# A nanobody against a bacterial PilT domain protein

Target, a bacterial PilT protein domain-containing protein: MGRTEQPRLVHLDTHVVIWLYEGRDEQFSPAARAYIERGPCCISPMVRLELQYLYEVGRNDLDAETVLTALRQIMDLGIARADFDAVVQSALLLTWTRDAFDRLIAANAQHDGALLVTRDQRIREHFAGAVW

Starting nanobody: QVQLVESGGGLVQAGGSLRLSCAASGRTRGIARMAWFRQAPGKEREFVAAVGIVRGPNYADSVKGRFTISRDNAKNTVFLQMNSLKPEDTAVYYCAATNRLFLAGPGYGSYYWGQGTQVTVSS

Here is the predicted structure of the unmutated complex.
């Protein structure tokens, strides 16, 4: 008997969110576009925090809530709801990075059983759920 | 379900300017981007410029610095200000709208199309 395959949840990393906001379509591979368009899409709360950090240090022009509010006008974009301590416990095993944002973002996707759309080479090399 | 009506085309001498308008009506909720494409005789339809509700404009290389796209969100209208026109800009200009996140070529995806407006640039 055949099975109806349901789309896996798709997490987006911080740069993907920024490029979607900016309309930088050329940054995305065809596969990344397909995953994002099929959805469902969400972000770790750590992505929200990293967007705010980038704004505060002058790397982005707009704060996190402005970016996220704008994206929700044109796409369904959820916020991951996993227990934070559980995500941190999952992150303890991801020793291939010391970047706290990357580590927790990957751990949140792993905890949710989700794919993570990311162009980041280190994440793609070490995290089986990373797609591009 | 979405109707797009272009206006503002015409005949102009090289070096001149035109302003195109495109008004969207009908079920316009969810339109993510509006764009201009053009098609010269014997050529395929090609991208000119696009703008979204919240995302800034994008331009084809051939028109950067000469054309400006803008949008009046309250009226669901997009404009194309074309300056320093060249004979090579002669084409039928089409307004397009999409609810997709990613732009593609004119044969891809679900674009709503206007009927086009002729722009002719004489030497």
């Amino acid at each position: 008997m055949g099975r109806t395959e349901q789309p896996r949840l798709v997490h987006l990393d911080t740069h993907v969110v920024i490029w979607l906001y900016e309309g930088r379509d050329e940054q995305f591979s065809p596969a990344a576009r397909a995953y994002i368009e099929r959805g469902p899409c969400c972000i770790s709360p750590m992505v929200r925090l990293e967007l705010q950090y980038l704004y505060e240090v002058g790397r982005n022009d707009l704060d996190a809530e402005t970016v996220l509010t704008a994206l929700r006008q044109i796409m369904d974009l959820g916020i991951a709801r996993a227990d934070f301590d559980a995500v941190v416990q999952s992150a303890l095993l991801l020793t291939w990075t010391r970047d706290a944002f990357d580590r927790l973002i990957a751990a949140n996707a792993q905890h949710d059983g989700a794919l993570l759309v990311t162009r980041d080479q280190r994440i793609r090399e070490h995290f089986a759920g990373a797609v591009w | 379900q979405v109707q797009l009506v272009e206006s503002g085309g015409g005949l102009v001498q090289a070096g001149g300017s035109l302003r195109l308008s495109c008004a969207a009506s009908g079920r316009t909720r969810g339109i993510a981007r509006m764009a201009w494409f053009r098609q010269a005789p014997g050529k395929e339809r090609e991208f000119v410029a696009a703008v979204g509700i919240v995302r800034g404009p994008n331009y084809a290389d051939s028109v950067k610095g000469r054309f400006t796209i803008s949008r009046d969100n309250a009226k669901n209208t997009v404009f194309l200000q074309m300056n320093s026109l060249k004979p090579e800009d002669t084409a039928v200009y089409y307004c397009a709208a999409t609810n997709r996140l990613f732009l593609a070529g004119p044969g891809y995806g679900s674009y709503y199309w206007g009927q086009g407006t002729q722009v002719t640039v004489s030497s």

The site comprised helical target residues L20, Y21, E22, D25, E26, R33, I36, E37, A70, Q73 and I74, along with loop residues G23, F28 and M75. Numbering is sequential along each chain, without an antibody scheme, and all mutations were in the nanobody. The structures and binding effects described here were computed, not measured. Each candidate was built from and compared with the incumbent, the best design so far.

## 1. I53->Y + V54->S + G105->V

In CDR2, I53 grazed target Q73 and V54 packed against target A70, while G105 in CDR3 had no regular partner. This combination was expected to reduce affinity. No reliable pose emerged, leaving the cause unclear, and the starting design remained the incumbent.

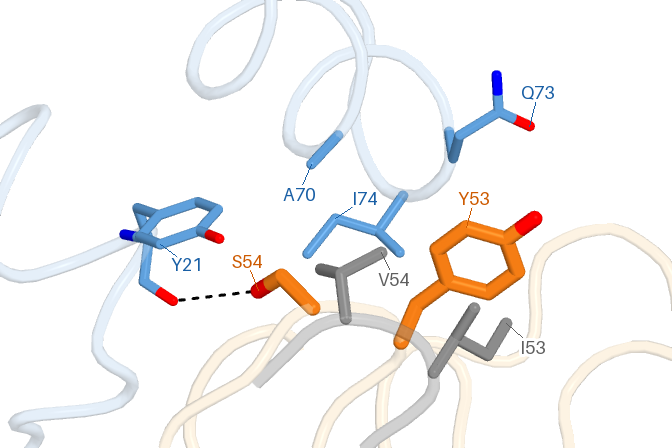
V54->S + I53->Y near target Y21, A70, Q73 and I74, with old side chains gray, new ones orange and target residues blue. The close-ups each come from a single predicted structure, whose polar contacts are dashed; the text follows the consensus of the predictions, so the two can differ.

## 2. R55->H + L101->F + F102->Y

R55 in CDR2 hydrogen-bonded to the backbone of target L20 and leaned on target Y21 and E22. In CDR3, L101 lay against target I74 and M75, and F102 against target L20, D25, F28, R33, I36 and E37.

Affinity was expected to fall sharply, and the model could not place the candidate with confidence. Enlarging two neighboring, already packed side chains may have crowded the interface.

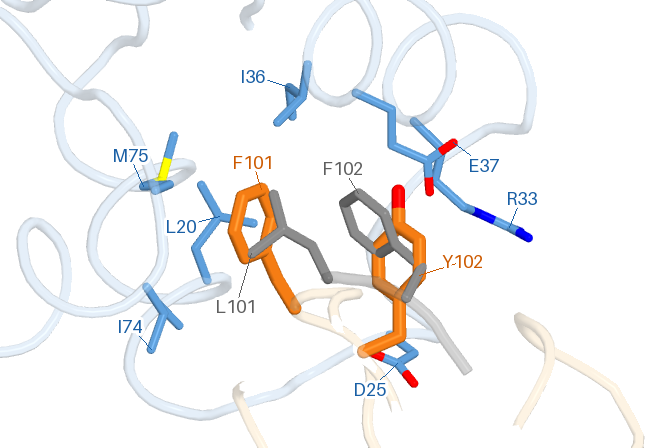
F102->Y + L101->F beside target L20, I36, I74 and M75.

## 3. V54->S + G56->S + N58->K

All three positions lay in CDR2, where V54 rested on target A70, G56 made no lasting contact and N58 brushed target G23. The mutations were expected to enhance affinity, and the candidate became the incumbent.

S54 now packed against target Y21, K58 hydrogen-bonded to the backbone of target G23, and S56 remained free. The unchanged I53 gained contacts with target Y21, A70 and L71, while R55 left that tyrosine. Lysine's reach and a resettled loop plausibly helped. V54->S had also appeared in candidate 1, so it did not guarantee a gain.

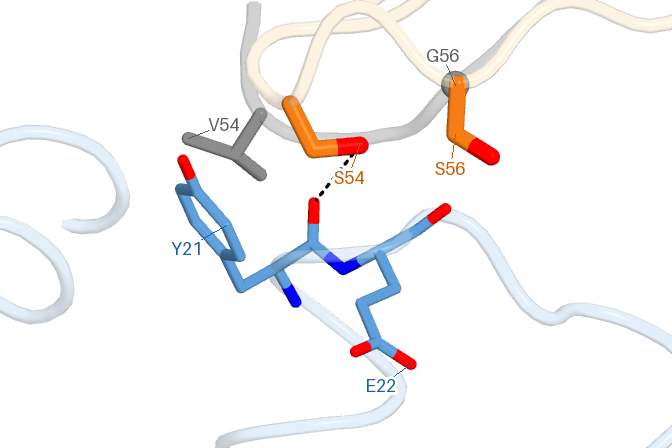
V54->S + G56->S near target Y21 and E22, with the old binder overlaid on the new pose.

## 4. R33->H + S54->H + L101->F

The nanobody's R33, in CDR1, formed a salt bridge with target D25. S54 touched target Y21, and L101 covered target I74 and M75. A large reduction in affinity was expected, with no trustworthy pose. Histidine, shorter and mostly neutral, may have been a poor partner for the aspartate, though either of the other new rings could have interfered.

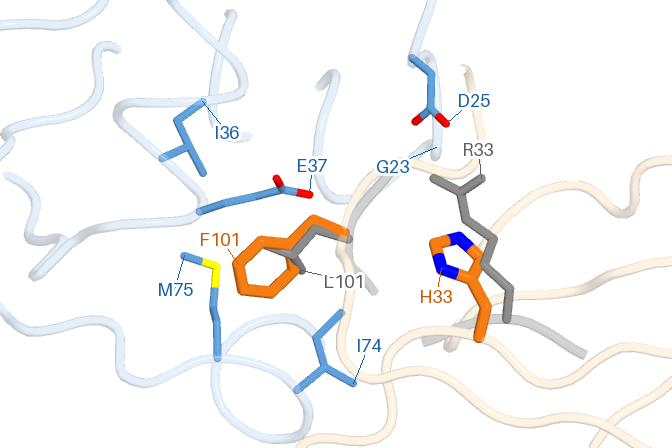
L101->F + R33->H near target D25, I74 and M75.

## 5. K58->H + F102->I + A104->R

K58 bonded to the backbone of target G23, F102 occupied the patch around target F28 and I36, and A104 in CDR3 skimmed target D25 and R33. Together the mutations were expected to reduce affinity severely, and the binding geometry was uncertain. Branched isoleucine may have matched the patch less well than a flat ring, and the new arginine could have been repelled by target R33.

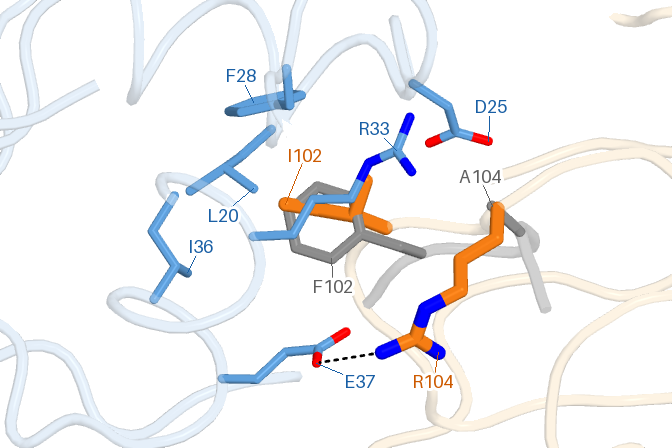
F102->I + A104->R among target D25, F28, R33 and I36.

## 6. R33->Q + K58->W + L103->Y

Nanobody R33 and the backbone of L103 in CDR3 both engaged target D25, while K58 reached target G23. Lower affinity was expected. Y103 kept the backbone hydrogen bond, but neither Q33 nor W58 held a partner. The loss of those two polar links was the likeliest explanation.

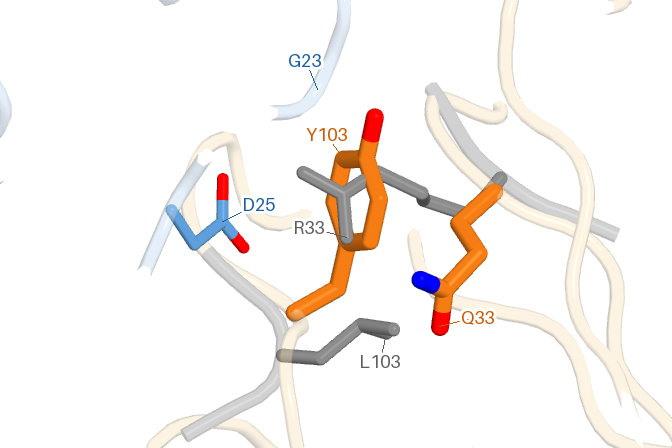
L103->Y + R33->Q beside target G23 and D25.

## 7. G30->K + I31->T + R33->N

In CDR1, G30 lightly touched target Q73 and I74, I31 also grazed I74, and nanobody R33 paired with target D25. The candidate was expected to lose much of its affinity.

K30 and N33 found no stable contacts, T31 stayed marginal, and S54 slipped off target Y21. Nanobody R29 gained a salt bridge with target D76, which apparently could not compensate for the losses.

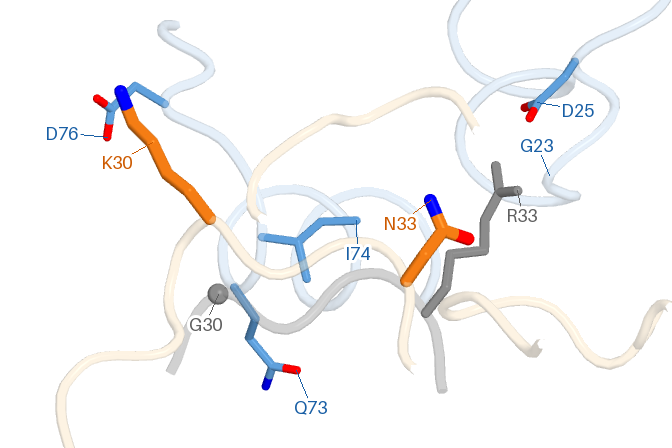
G30->K + R33->N near target D25, Q73, I74 and D76.

## 8. G30->A + S54->D + F102->Y

G30 sat at the edge of target Q73 and I74, S54 against target Y21, and F102 in its broad patch. These mutations were expected to reduce affinity greatly and yielded no dependable pose. As in candidate 2, tyrosine's hydroxyl may have been hard to accommodate at 102. D54 also brought negative charge toward an acidic stretch of the target.

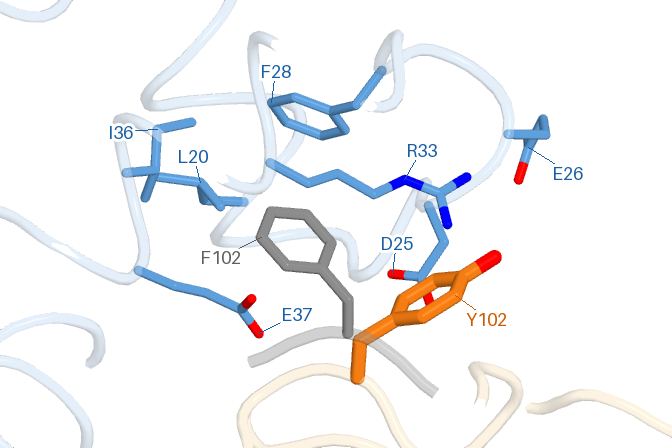
F102->Y among target L20, F28, R33 and I36, with the variant overlaid on the earlier design's pose.

## 9. R33->Y + R55->G + L101->V

Nanobody R33 still bridged to target D25, R55 by now had no persistent contact, and L101 spanned target I74 and M75. Enhanced affinity was expected, making this the new incumbent.

Y33 hydrogen-bonded to target D25, G55 stayed free, and V101 retained only target M75. K58 added a salt bridge with target E26. Tyrosine's long, rigid side chain could evidently deliver a donor to the aspartate without a positive charge, although no single mutation could be credited with the gain.

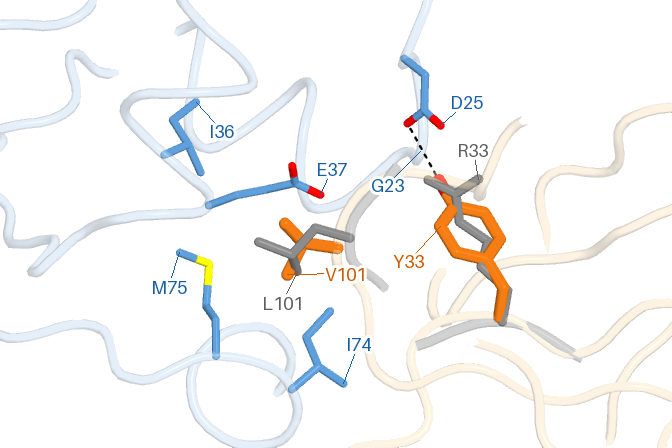
L101->V + R33->Y near target D25, I74 and M75.

## 10. K58->N + R100->Y + F102->M

K58 engaged target G23 and E26, R100 in CDR3 formed a salt bridge with target E37, and F102 packed against that same glutamate. The expected reduction in affinity was large, and no convincing pose was found. Removing two charges that complemented the acidic surface, together with the ring, probably cost too much anchoring.

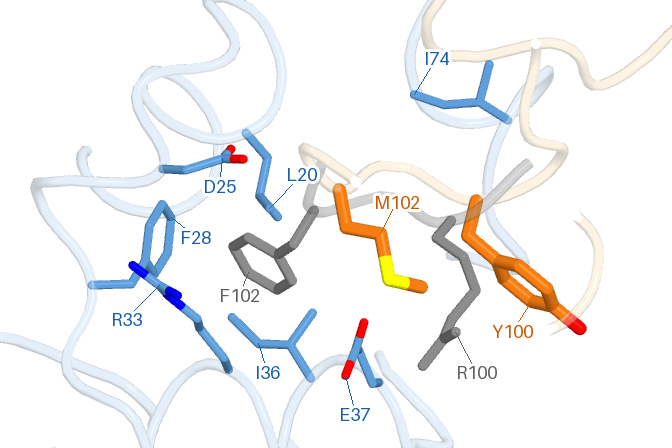
F102->M + R100->Y beside target F28, I36 and E37, with the variant overlaid on the earlier design's pose.

## 11. Y33->T + S54->N + F102->P

Y33 bonded to target D25, S54 lay on target Y21, and F102 covered the surface around target F28. Affinity was expected to drop steeply, and the pose was unresolved. Threonine was probably too short to reach the aspartate, while proline both removed the aromatic ring and constrained the CDR3 backbone.

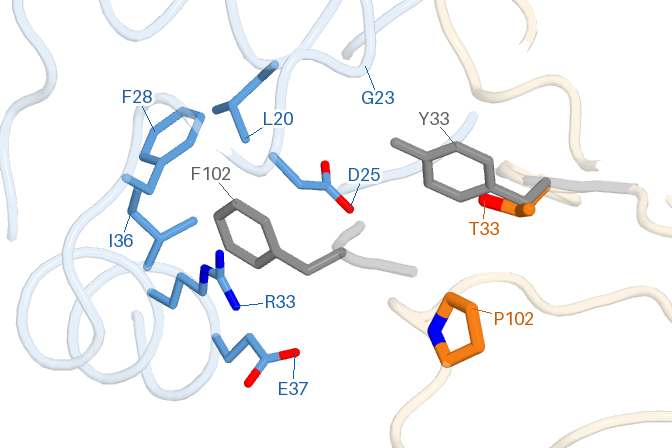
F102->P + Y33->T near target D25, F28 and I36, with the variant overlaid on the earlier design's pose.

## 12. R29->P + N99->W + F102->G

R29 in CDR1 and N99 in CDR3 made only glancing contacts, with target Q73 and I74 respectively, whereas F102 was extensively packed. The set was expected to reduce affinity drastically, again without a credible pose. Glycine presumably left the phenylalanine's patch empty, though proline or tryptophan could also have distorted the loops.

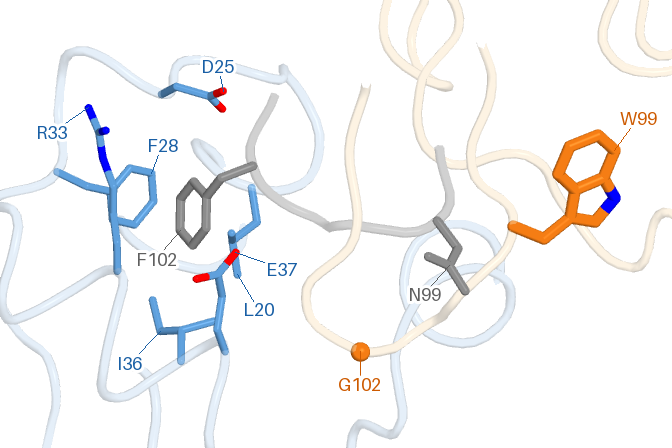
F102->G + N99->W near target L20, F28 and I36, with the variant overlaid on the earlier design's pose.

## 13. V101->L + A104->N + P106->A

Within CDR3, V101 touched target M75, while A104 and P106 had no consistent partners. The candidate was expected to enhance affinity and replaced the incumbent.

L101 again spanned target I74 and M75, N104 packed against target R33, and A106 remained out of contact. The added packing seemed to outweigh the loss of K58's salt bridge with target E26.

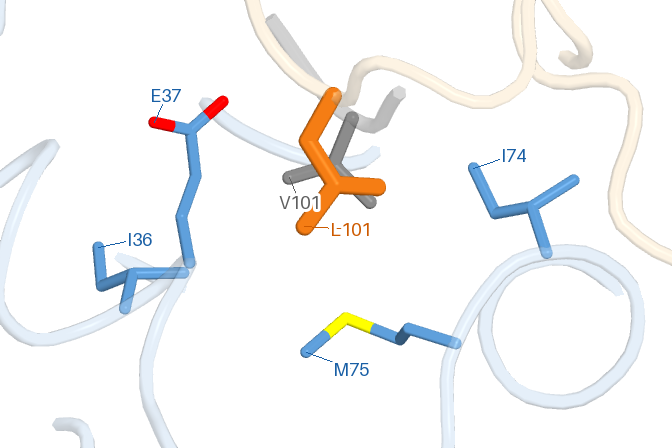
V101->L beside target I74 and M75.

## 14. G30->Y + R100->N + F102->M

G30 now shared a backbone-to-backbone hydrogen bond with target Q73, R100 paired with target E37, and F102 filled its usual patch. Reduced affinity was expected.

Y30 packed on target I74, M75 and D76 and hydrogen-bonded to the last. R29 bonded to the backbone of target R72, and N104 gained target D25. However, N100 lost the salt bridge, and M102 kept target D25, F28, R33 and I36 but missed L20 and E37. The new contacts apparently did not repay those CDR3 losses.

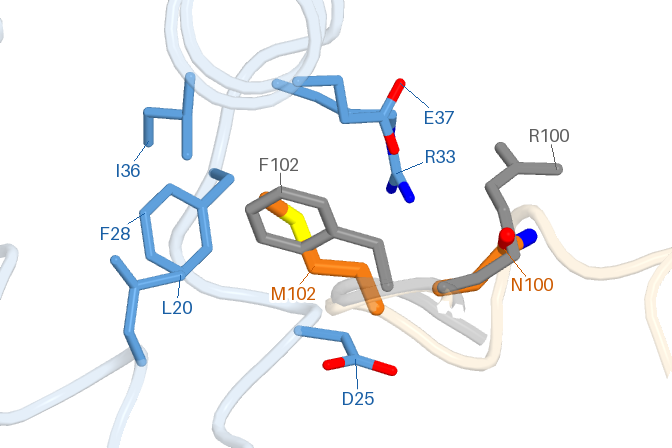
F102->M + R100->N among target L20, F28, I36 and E37.

## 15. I53->L + S54->V + K58->Y

I53 packed against target Y21 and I74, S54 both touched Y21 and hydrogen-bonded to its backbone, and K58 bonded to target G23. The mutations were expected to reduce affinity substantially.

L53 packed on target A70 instead. V54 touched target Y21 and E22 but lost the hydrogen bond, while Y58 preserved the bond to G23. Altered branching at 53 and the missing hydroxyl at 54 may have loosened CDR2's fit.

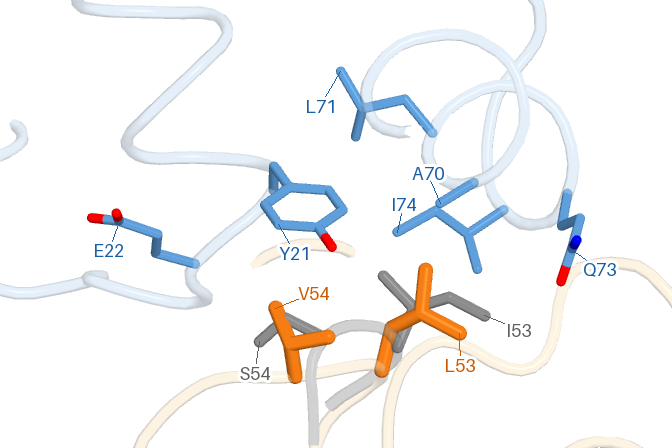
I53->L + S54->V near target Y21, E22, A70 and I74.

## 16. A32->T + Y33->Q + L103->Y

A32 in CDR1 rested on target I74, while Y33 and the L103 backbone bonded to target D25. Affinity was expected to decline, so the incumbent stood.

T32 and Y103 preserved their predecessors' contacts, but Q33 had no partner, as in candidate 6. Elsewhere, K58 lost target G23, R100 lost target E37, and L101 exchanged target I74 for L20, while N104 gained target D25. The loss of three polar links probably dominated.

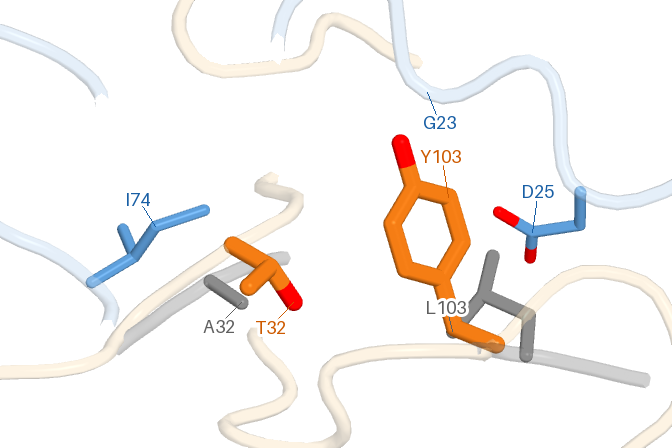
L103->Y + A32->T beside target D25 and I74.

## The resulting design

Candidate 13 was the best overall: QVQLVESGGGLVQAGGSLRLSCAASGRTRGIAYMAWFRQAPGKEREFVAAVGISGSPKYADSVKGRFTISRDNAKNTVFLQMNSLKPEDTAVYYCAATNRLFLNGAGYGSYYWGQGTQVTVSS

It carried R33->Y + V54->S + R55->G + G56->S + N58->K + A104->N + P106->A. Its interface was modelled with confidence, and its affinity was expected to be far higher than the starting design's.

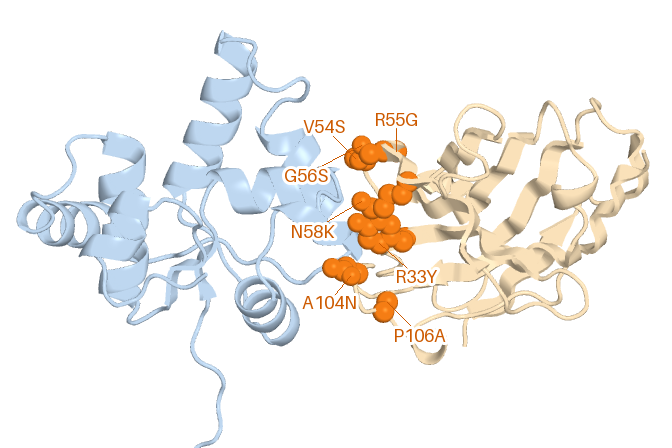
The whole final complex, with the target pale blue, the nanobody pale orange and side chains that differ from the start as orange spheres.

## What the predictions favored

In CDR3, the predictions favored phenylalanine at 102 against target L20, D25, F28, R33, I36 and E37. Around it, they favored arginine at 100 for target E37, an aliphatic residue at 101 for target I74 and M75, a backbone bond from 103 to target D25, and asparagine at 104 against target R33.

In CDR1, the preferred arrangement was a long hydrogen-bond donor at 33 for target D25, with small G30 and A32 beside target Q73 and I74. In CDR2, it was isoleucine at 53 and serine at 54 around target Y21, with lysine at 58 reaching the backbone of target G23.

Because mutations always came in groups, these preferences remained inferences. The predictions argued against replacing F102, putting phenylalanine at 101, shortening the side chain at 33, enlarging S54, or giving up the positive charges at 58 and 100.